Student: The target is a phage tail protein from Eubacteriales: MNYKNKTLYGFNNVYAARVEEDGSYMTPVRIPGGKSVEVSFETSEDIEYADNIVADSDVSISKGSGKLNLLGLTNDEKAMLFGGENMSGGYALASNQNMPNLALLFEQEKRDGGKILNVLYNVQFNPSGLNAKTTEDKKEKSLQELEFNCYPGFDDKGYFFYSLDTKDEKADATVINKWYTEIQLPKVTVLPESNTSKKLSK

The starting design is an 83-residue minibinder: SEDFTGWSPEERAAKLKEIREEKAVQVKKHMKNIDEKDAIRENLPPGASKEEKEEAARKFLQAVKDLAQINKIFKELRERVLQ

This is the structural model for those sequences.
């Protein structure tokens, strides 16, 4: 039995896109040296189990969290991820600095030659560890682990993430080709009768 | 609700930009609320009652729901401006 169409073996192409004041996404910028990402989503069931309680069942997914591992960050990349700016070749993190909202992109390679293209629509990197270590321009760190939270996105549905299989027969080649040039939102497959909801009610 | 009848295309475009900006402000505000409720839930003292844990969890999950409601509210407003 051939499982190559779902077997993952590679990690690649970390990009981040700032969210503008108007909620739109800037063009994604590549962050070289990505090693791995871990993403998990907490559900209301997880909360109920962990705390031995009954919680609000109207919310099934509460938020995401994760870790991004990189070889290192330049001071421009620190400014992209944590806010602020490169100040004459240095980077400083202020106590009152707000972390930017970002889309975070990464891809995984499959054994069948296809790729899984991923976007997290609303990520905020956690500054708590950075506040304990003032982040000055000293960065030949061999490995950086960056924690983040993931929230509902800025679209009407509040999507947490979108994951696209480039080998799926339903995948739109235009979306694949633009994946890293502008943030892509999921396309809802719309049958002709969904333009008039009555025709979908068989 | 606001009435946009008779607005020029330029007036509608300016309103849509304003709507997107306000939505982003509200999303950021609600993200802070989510984080605050999550911190309260995670930092309850070891002797907290089951009722205290349940209330903290419900407030946290309500904050997540409130953010989703913000997205819906601004979707409806945008649709009215586009009509």
């Amino acid at each position: 039995m051939n499982y190559k169409n779902k077997t993952l073996y590679g990690f690649n192409n970390v990009y981040a896109a700032r969210v503008e004041e108007d909620g739109s996404y800037m063009t994604p910028v590549r962050i070289p040296g990505g090693k791995s990402v871990e993403v998990s989503f907490e559900t209301s069931e997880d909360i109920e189990y962990a705390d031995n309680i009954v919680a609000d069942s109207d919310v099934s997914i509460s938020k995401g969290s994760g870790k991004l591992n990189l070889l290192g960050l330049t001071n421009d990349e620190k400014a992209m991820l944590f806010g602020g700016e490169n100040m004459s070749g240095g980077y400083a993190l202020a106590s009152n600095q707000n972390m930017p909202n970002l889309a975070l992109l990464f891809e995984q390679e499959k054994r069948d030659g296809g790729k899984i293209l991923n976007v997290l629509y609303n990520v905020q990197f956690n500054p708590s560890g950075l506040n304990a270590k003032t982040t000055e321009d000293k960065k030949e760190k061999s490995l950086q682990e960056l924690e983040f939270n993931c929230y509902p996105g800025f679209d009407d549905k509040g999507y947490f993430f979108y994951s696209l299989d480039t080998k799926d027969e339903k995948a739109d080649a235009t979306v694949i080709n633009k994946w890293y040039t502008e943030i892509q939102l999921p396309k809802v497959t719309v049958l002709p009768e969904s333009n008039t909801s009555k025709k979908l009610s068989k | 609700s606001e009435d946009f009848t008779g607005w020029s295309p330029e007036e509608r475009a300016a309103k849509l930009k304003e709507i997107r900006e306000e939505k982003a402000v509200q999303v950021k505000k609600h993200m802070k609320n989510i984080d605050e409720k999550d911190a309260i839930r995670e930092n309850l003292p070891p002797g907290a009652s089951k009722e205290e844990k349940e209330e903290a969890a419900r407030k946290f999950l309500q904050a997540v729901k409130d953010l989703a409601q913000i997205n819906k509210i601004f979707k409806e407003l945008r649709e009215r401006v586009l009509q």

How does it sit?

Tutor: All structures and binding effects here come from computation, not experiment. Two binder helices lie across the target's strands and loops. On the first, V27 meets target F154, D35 hydrogen-bonds to target Y151, and D38 pairs with target K63. On the second, F60 rests against target I47 and S62, and K75 against target D156.

Student: What happens with binder edits K32R, F60V and K75R?

Tutor: The design comes out far behind the start in the prediction, with no reliable placement on the target. K32 has no steady contact to lose, while valine removes the F60 ring from target I47 and S62. That may matter, but the edits aren't separated.

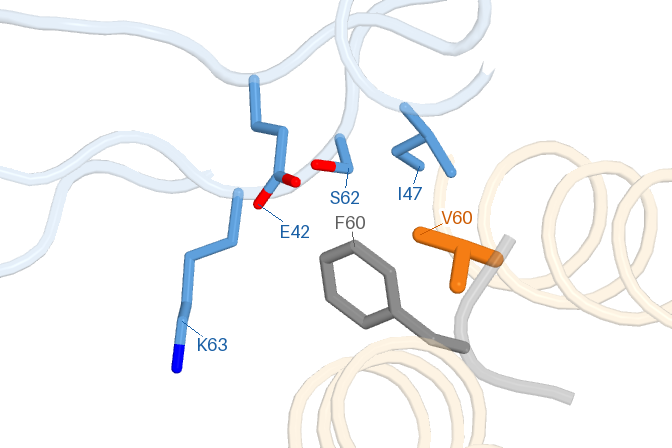
F60V near target I47, S62 and K63, with the old side chain gray, the new one orange and target residues blue. Here and below, any dashes link polar atoms that lie close in one sampled model; the discussion ignores those that don't recur across predictions.

Student: And D35L, E54R and A68R?

Tutor: Predicted binding is greatly improved, making this the best design so far. The binder shifts. L35 trades the hydrogen bond to target Y151 for packing against it and Q124. R68 reaches target K157 and G158, where alanine had no steady contact, and position 54 leaves target I53. The added reach may help, though credit is shared.

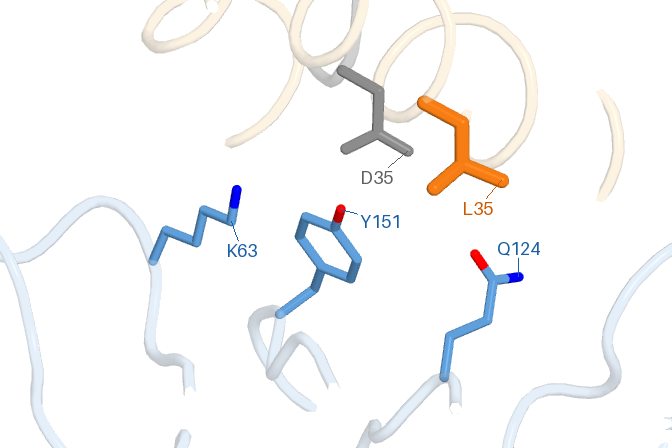
D35L with target K63, Q124 and Y151.

Student: Building on that, what about D38Y and K75L?

Tutor: The pair is predicted to bind much worse, and its pose is uncertain. D38 has a salt bridge to target K63 and a hydrogen bond to Y151, while K75 bridges to target D156. Both replacements are uncharged, so lost charge pairing is a plausible cause.

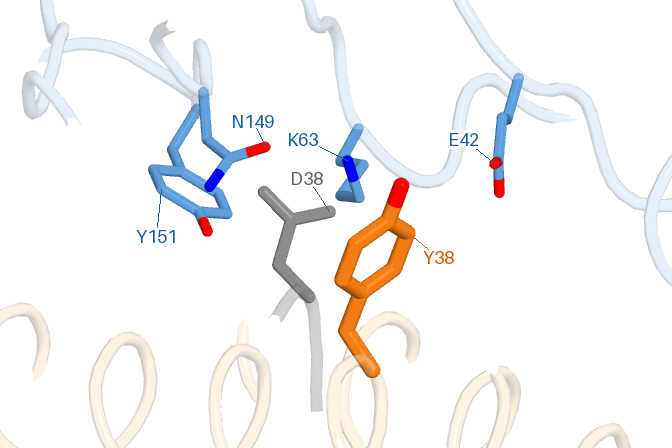
D38Y with target E42, K63, N149 and Y151.

Student: A24D, V27W and F60Y?

Tutor: They underperform badly in silico, leaving no dependable pose. A24 sits against target E21 and D22, which could repel an aspartate. The larger side chains might also crowd target F154 at position 27, or S62, K63 and Y151 at position 60.

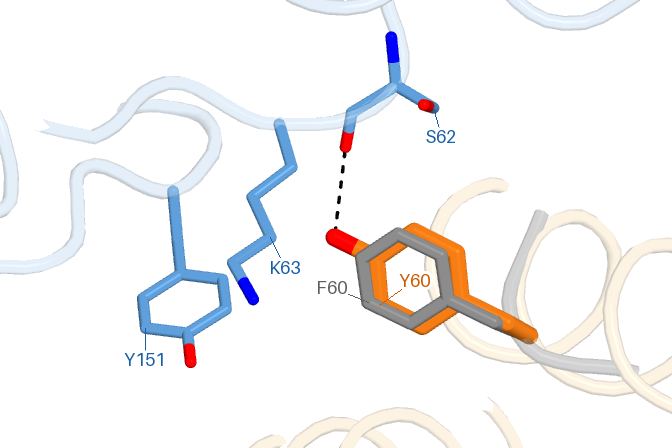
F60Y with target S62, K63 and Y151.

Student: How do R20M, E42H and R68L fare?

Tutor: They come out behind in the prediction, and the pose moves. M20 only grazes target D22, H42 gives up the salt bridge to target K63, and L68 meets target P152 instead of K157 and G158. Any of these could contribute.

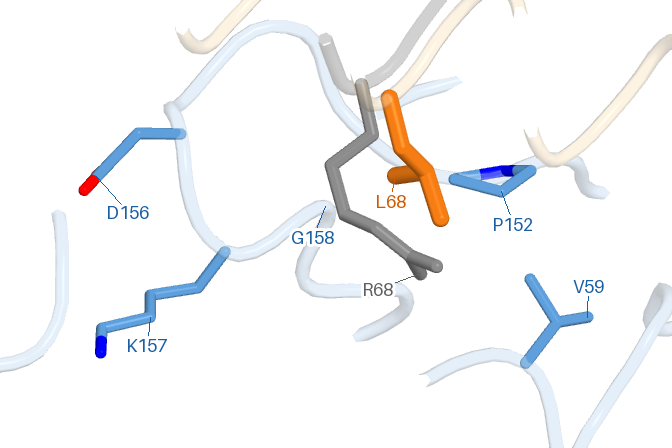
R68L with target P152, D156, K157 and G158.

Student: What about N71L with K75R?

Tutor: Predicted binding is reduced. L71 still touches target F154, and R75 keeps the salt bridge to target D156, so the local contacts don't explain it. Elsewhere, binder K65 loses its bridge to target D46.

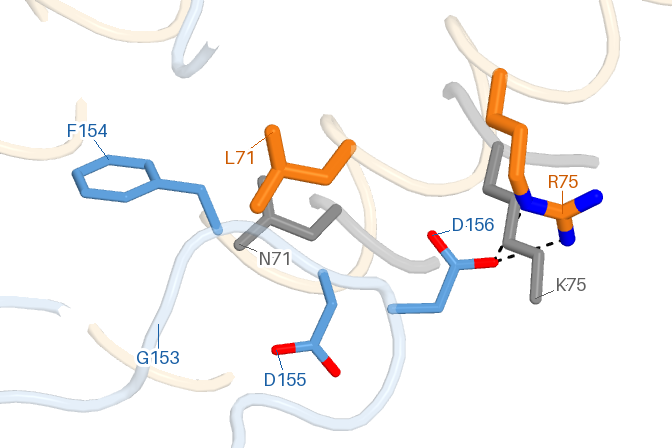
N71L and K75R beside target G153, F154, D155 and D156.

Student: A24H, I34N and V64T?

Tutor: That design is far less likely to bind, by the model, and cannot be placed with confidence. Histidine adds bulk beside target E21 and D22, while the other edits put polar groups where I34 meets target Y151 and V64 meets target P152. Their effects can't be untangled.

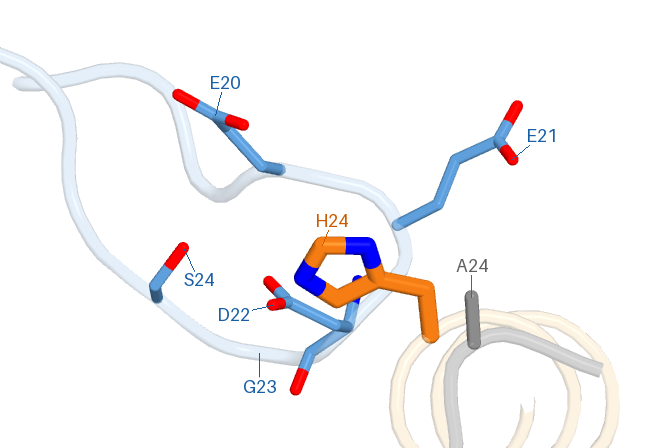
A24H near target E21 and D22, with the variant laid onto the earlier design's pose.

Student: And R41Y alone?

Tutor: It is predicted to bind much worse. R41 forms a salt bridge with target E42, which tyrosine merely brushes. Binder K65 and K75 also lose contacts with target D46 and D156. I infer that the positive charge is valuable, even with target K63 nearby.

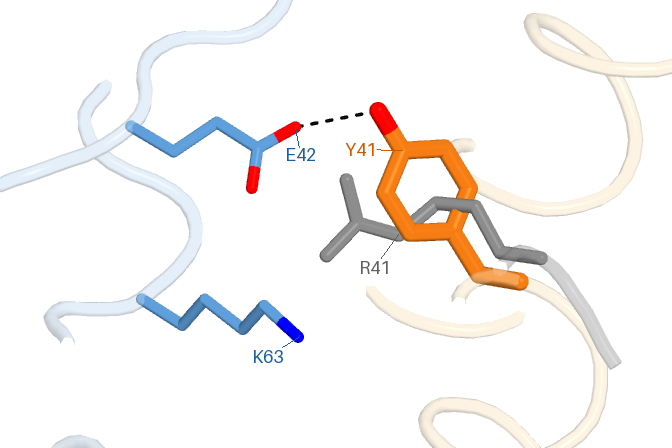
R41Y with target E42 and K63.

Student: What does L35I do?

Tutor: Predicted binding is essentially unchanged, so leucine stays. Isoleucine touches target Q124 and Y151 more lightly, while binder L61 picks up target I47. Snug packing at position 35 seems dispensable, or is offset elsewhere.

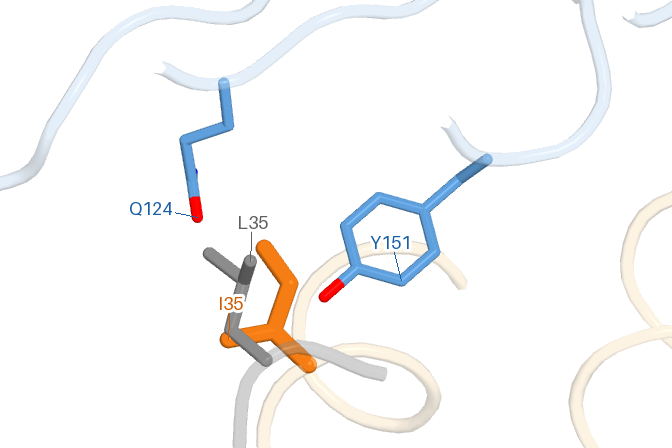
L35I with target Q124 and Y151.

Student: A24R with F60I?

Tutor: They come out far behind in the prediction. R24 gains a salt bridge to target E21, but I60 keeps only target S62, losing K63 and Y151, and binder R20 leaves target D22. The new bridge apparently can't compensate for the other changes.

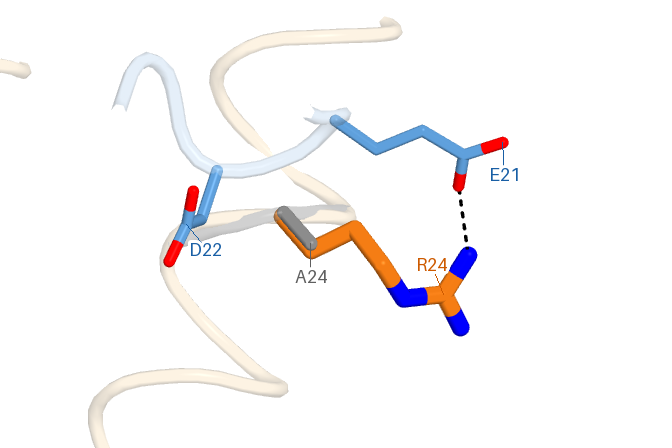
A24R with target E21 and D22.

Student: How about L35E and L67F?

Tutor: This design outperforms in silico and becomes the best design so far. In a shifted pose, E35 hydrogen-bonds to target Q124, whose amide suits a carboxylate partner. Where L67 only skims target P152, F67 lies against both P152 and F154, good neighbours for an aromatic ring. Either edit could be responsible.

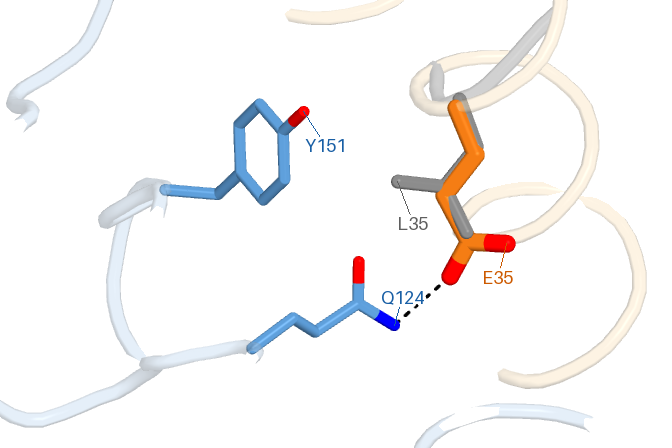
L35E with target Q124 and Y151.

Student: From there, V64N?

Tutor: It is predicted to bind better, so it is carried forward. Asparagine keeps valine's contact with target P152 and adds a hydrogen bond to the backbone of target S62. Binder K65 also regains its bridge to target D46. The amide probably helps by satisfying a backbone group that valine cannot.

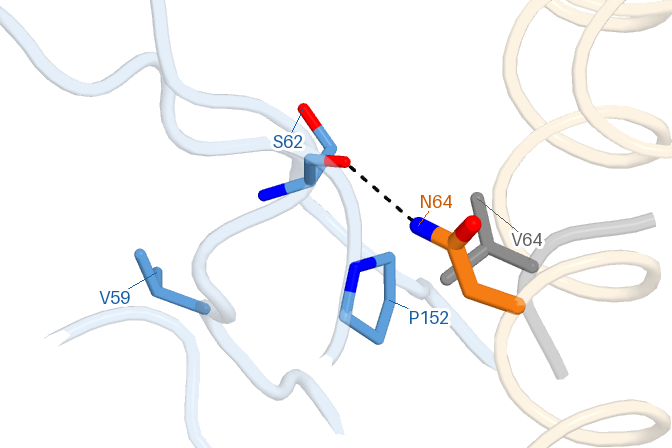
V64N with target V59, S62 and P152.

Student: E42D, N71D and K75E?

Tutor: Predicted binding is sharply reduced, and the binder shifts. D42 still pairs with target K63, but D71 leaves target F154 and E75 loses the bridge to target D156. Adding negative charge near that aspartate likely causes repulsion.

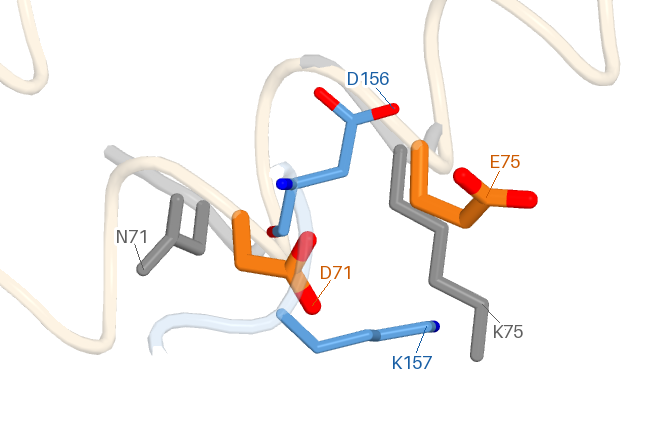
N71D and K75E near target D156 and K157, with the old binder laid onto the new pose.

Student: What about D38N, R41W and E42D?

Tutor: They underperform in silico. N38 stays against target K63 and Y151 but loses its salt bridge and hydrogen bond. W41 hydrogen-bonds to target E42 without pairing charges, while binder D42 keeps its bridge to K63. Weaker electrostatics may be the cost, though binder F60 also slips off K63 and Y151.

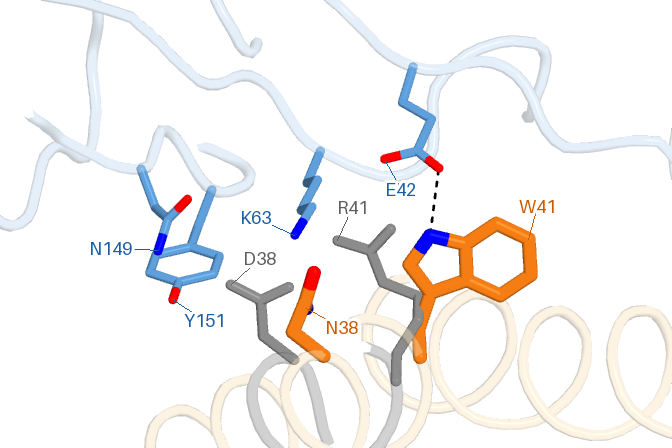
D38N and R41W with target E42, K63, N149 and Y151.

Student: V27I and R68I?

Tutor: The design comes out about level in the prediction, and neither edit is kept. I27 retains target F154 and adds D22. I68 meets target P152, K157 and G158, where arginine meets D156 and K157. Position 68 may not need a charge, unless the edits offset each other.

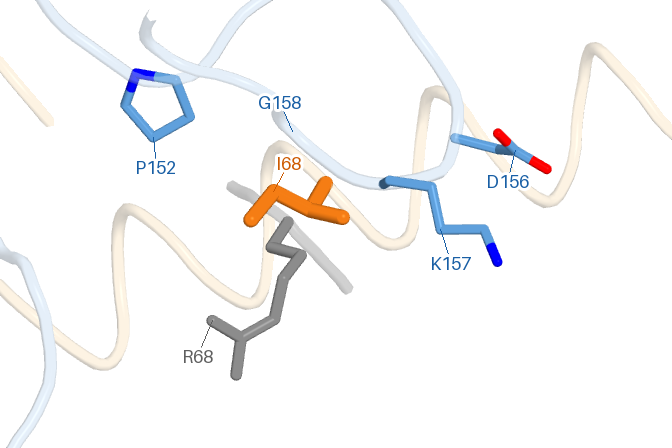
R68I with target P152, D156, K157 and G158.

Student: And F60W?

Tutor: It is less likely to bind, by the model. Tryptophan touches the same target residues, S62, K63 and Y151, though binder R68 loses target D156. The contacts say little about why; perhaps the larger ring fits less comfortably.

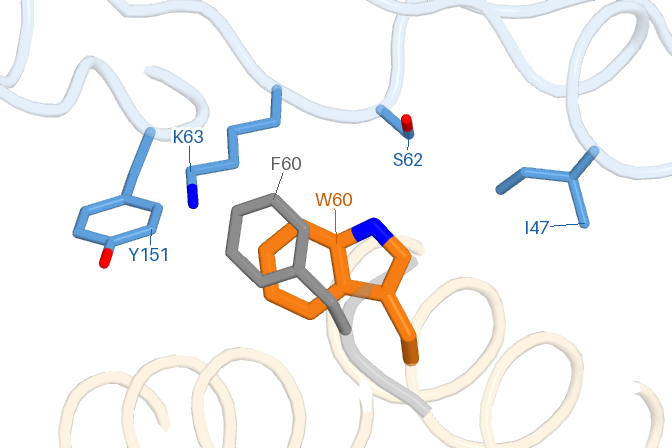
F60W with target I47, S62, K63 and Y151.

Student: What of I34E, E35V and K72Q?

Tutor: They are predicted to bind far worse, with no trustworthy pose. Glutamate replaces the hydrophobic contact of I34 with target Y151, valine cannot make the hydrogen bond from E35 to target Q124, and glutamine removes a positive charge beside target D156. No single culprit is isolated.

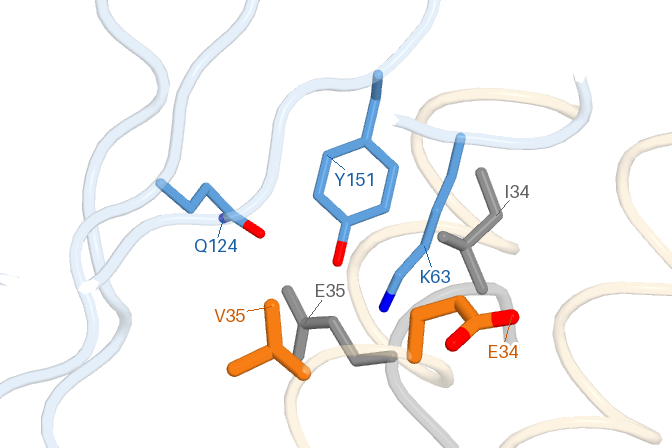
E35V and I34E with target K63, Q124 and Y151.

Student: Which design is best overall?

Tutor: The one made with V64N. Relative to the start it carries D35E, E54R, V64N, L67F and A68R, has a confidently modelled interface, and is predicted to bind far better: SEDFTGWSPEERAAKLKEIREEKAVQVKKHMKNIEEKDAIRENLPPGASKEEKREAARKFLQANKDFRQINKIFKELRERVLQ

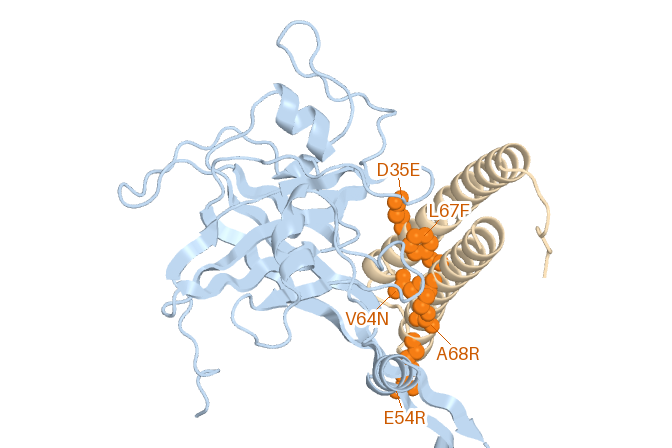
The whole final complex, with the target pale blue, the binder pale orange and side chains that differ from the start as orange spheres.

Student: So what does this target want from a binder?

Tutor: The predictions favor matched charges around a packed centre. Binder R41 pairs with target E42, binder D38 and E42 with target K63, and binder K75 with target D156. In the centre, binder I34 and F60 cover target Y151, while V27 and F67 meet target F154. Polar side chains suit spots with a hydrogen-bond partner, as with N64 at the backbone of target S62 and E35 at target Q124. Positions 35 and 68 appear to tolerate some variety.

The predictions argue against trading R41 for tyrosine or F60 for tryptophan. More tentatively, since those edits come in groups, they favor keeping A24 small, I34 hydrophobic and D38 charged, retaining phenylalanine at 60 over smaller side chains, and avoiding acidic residues near target D156.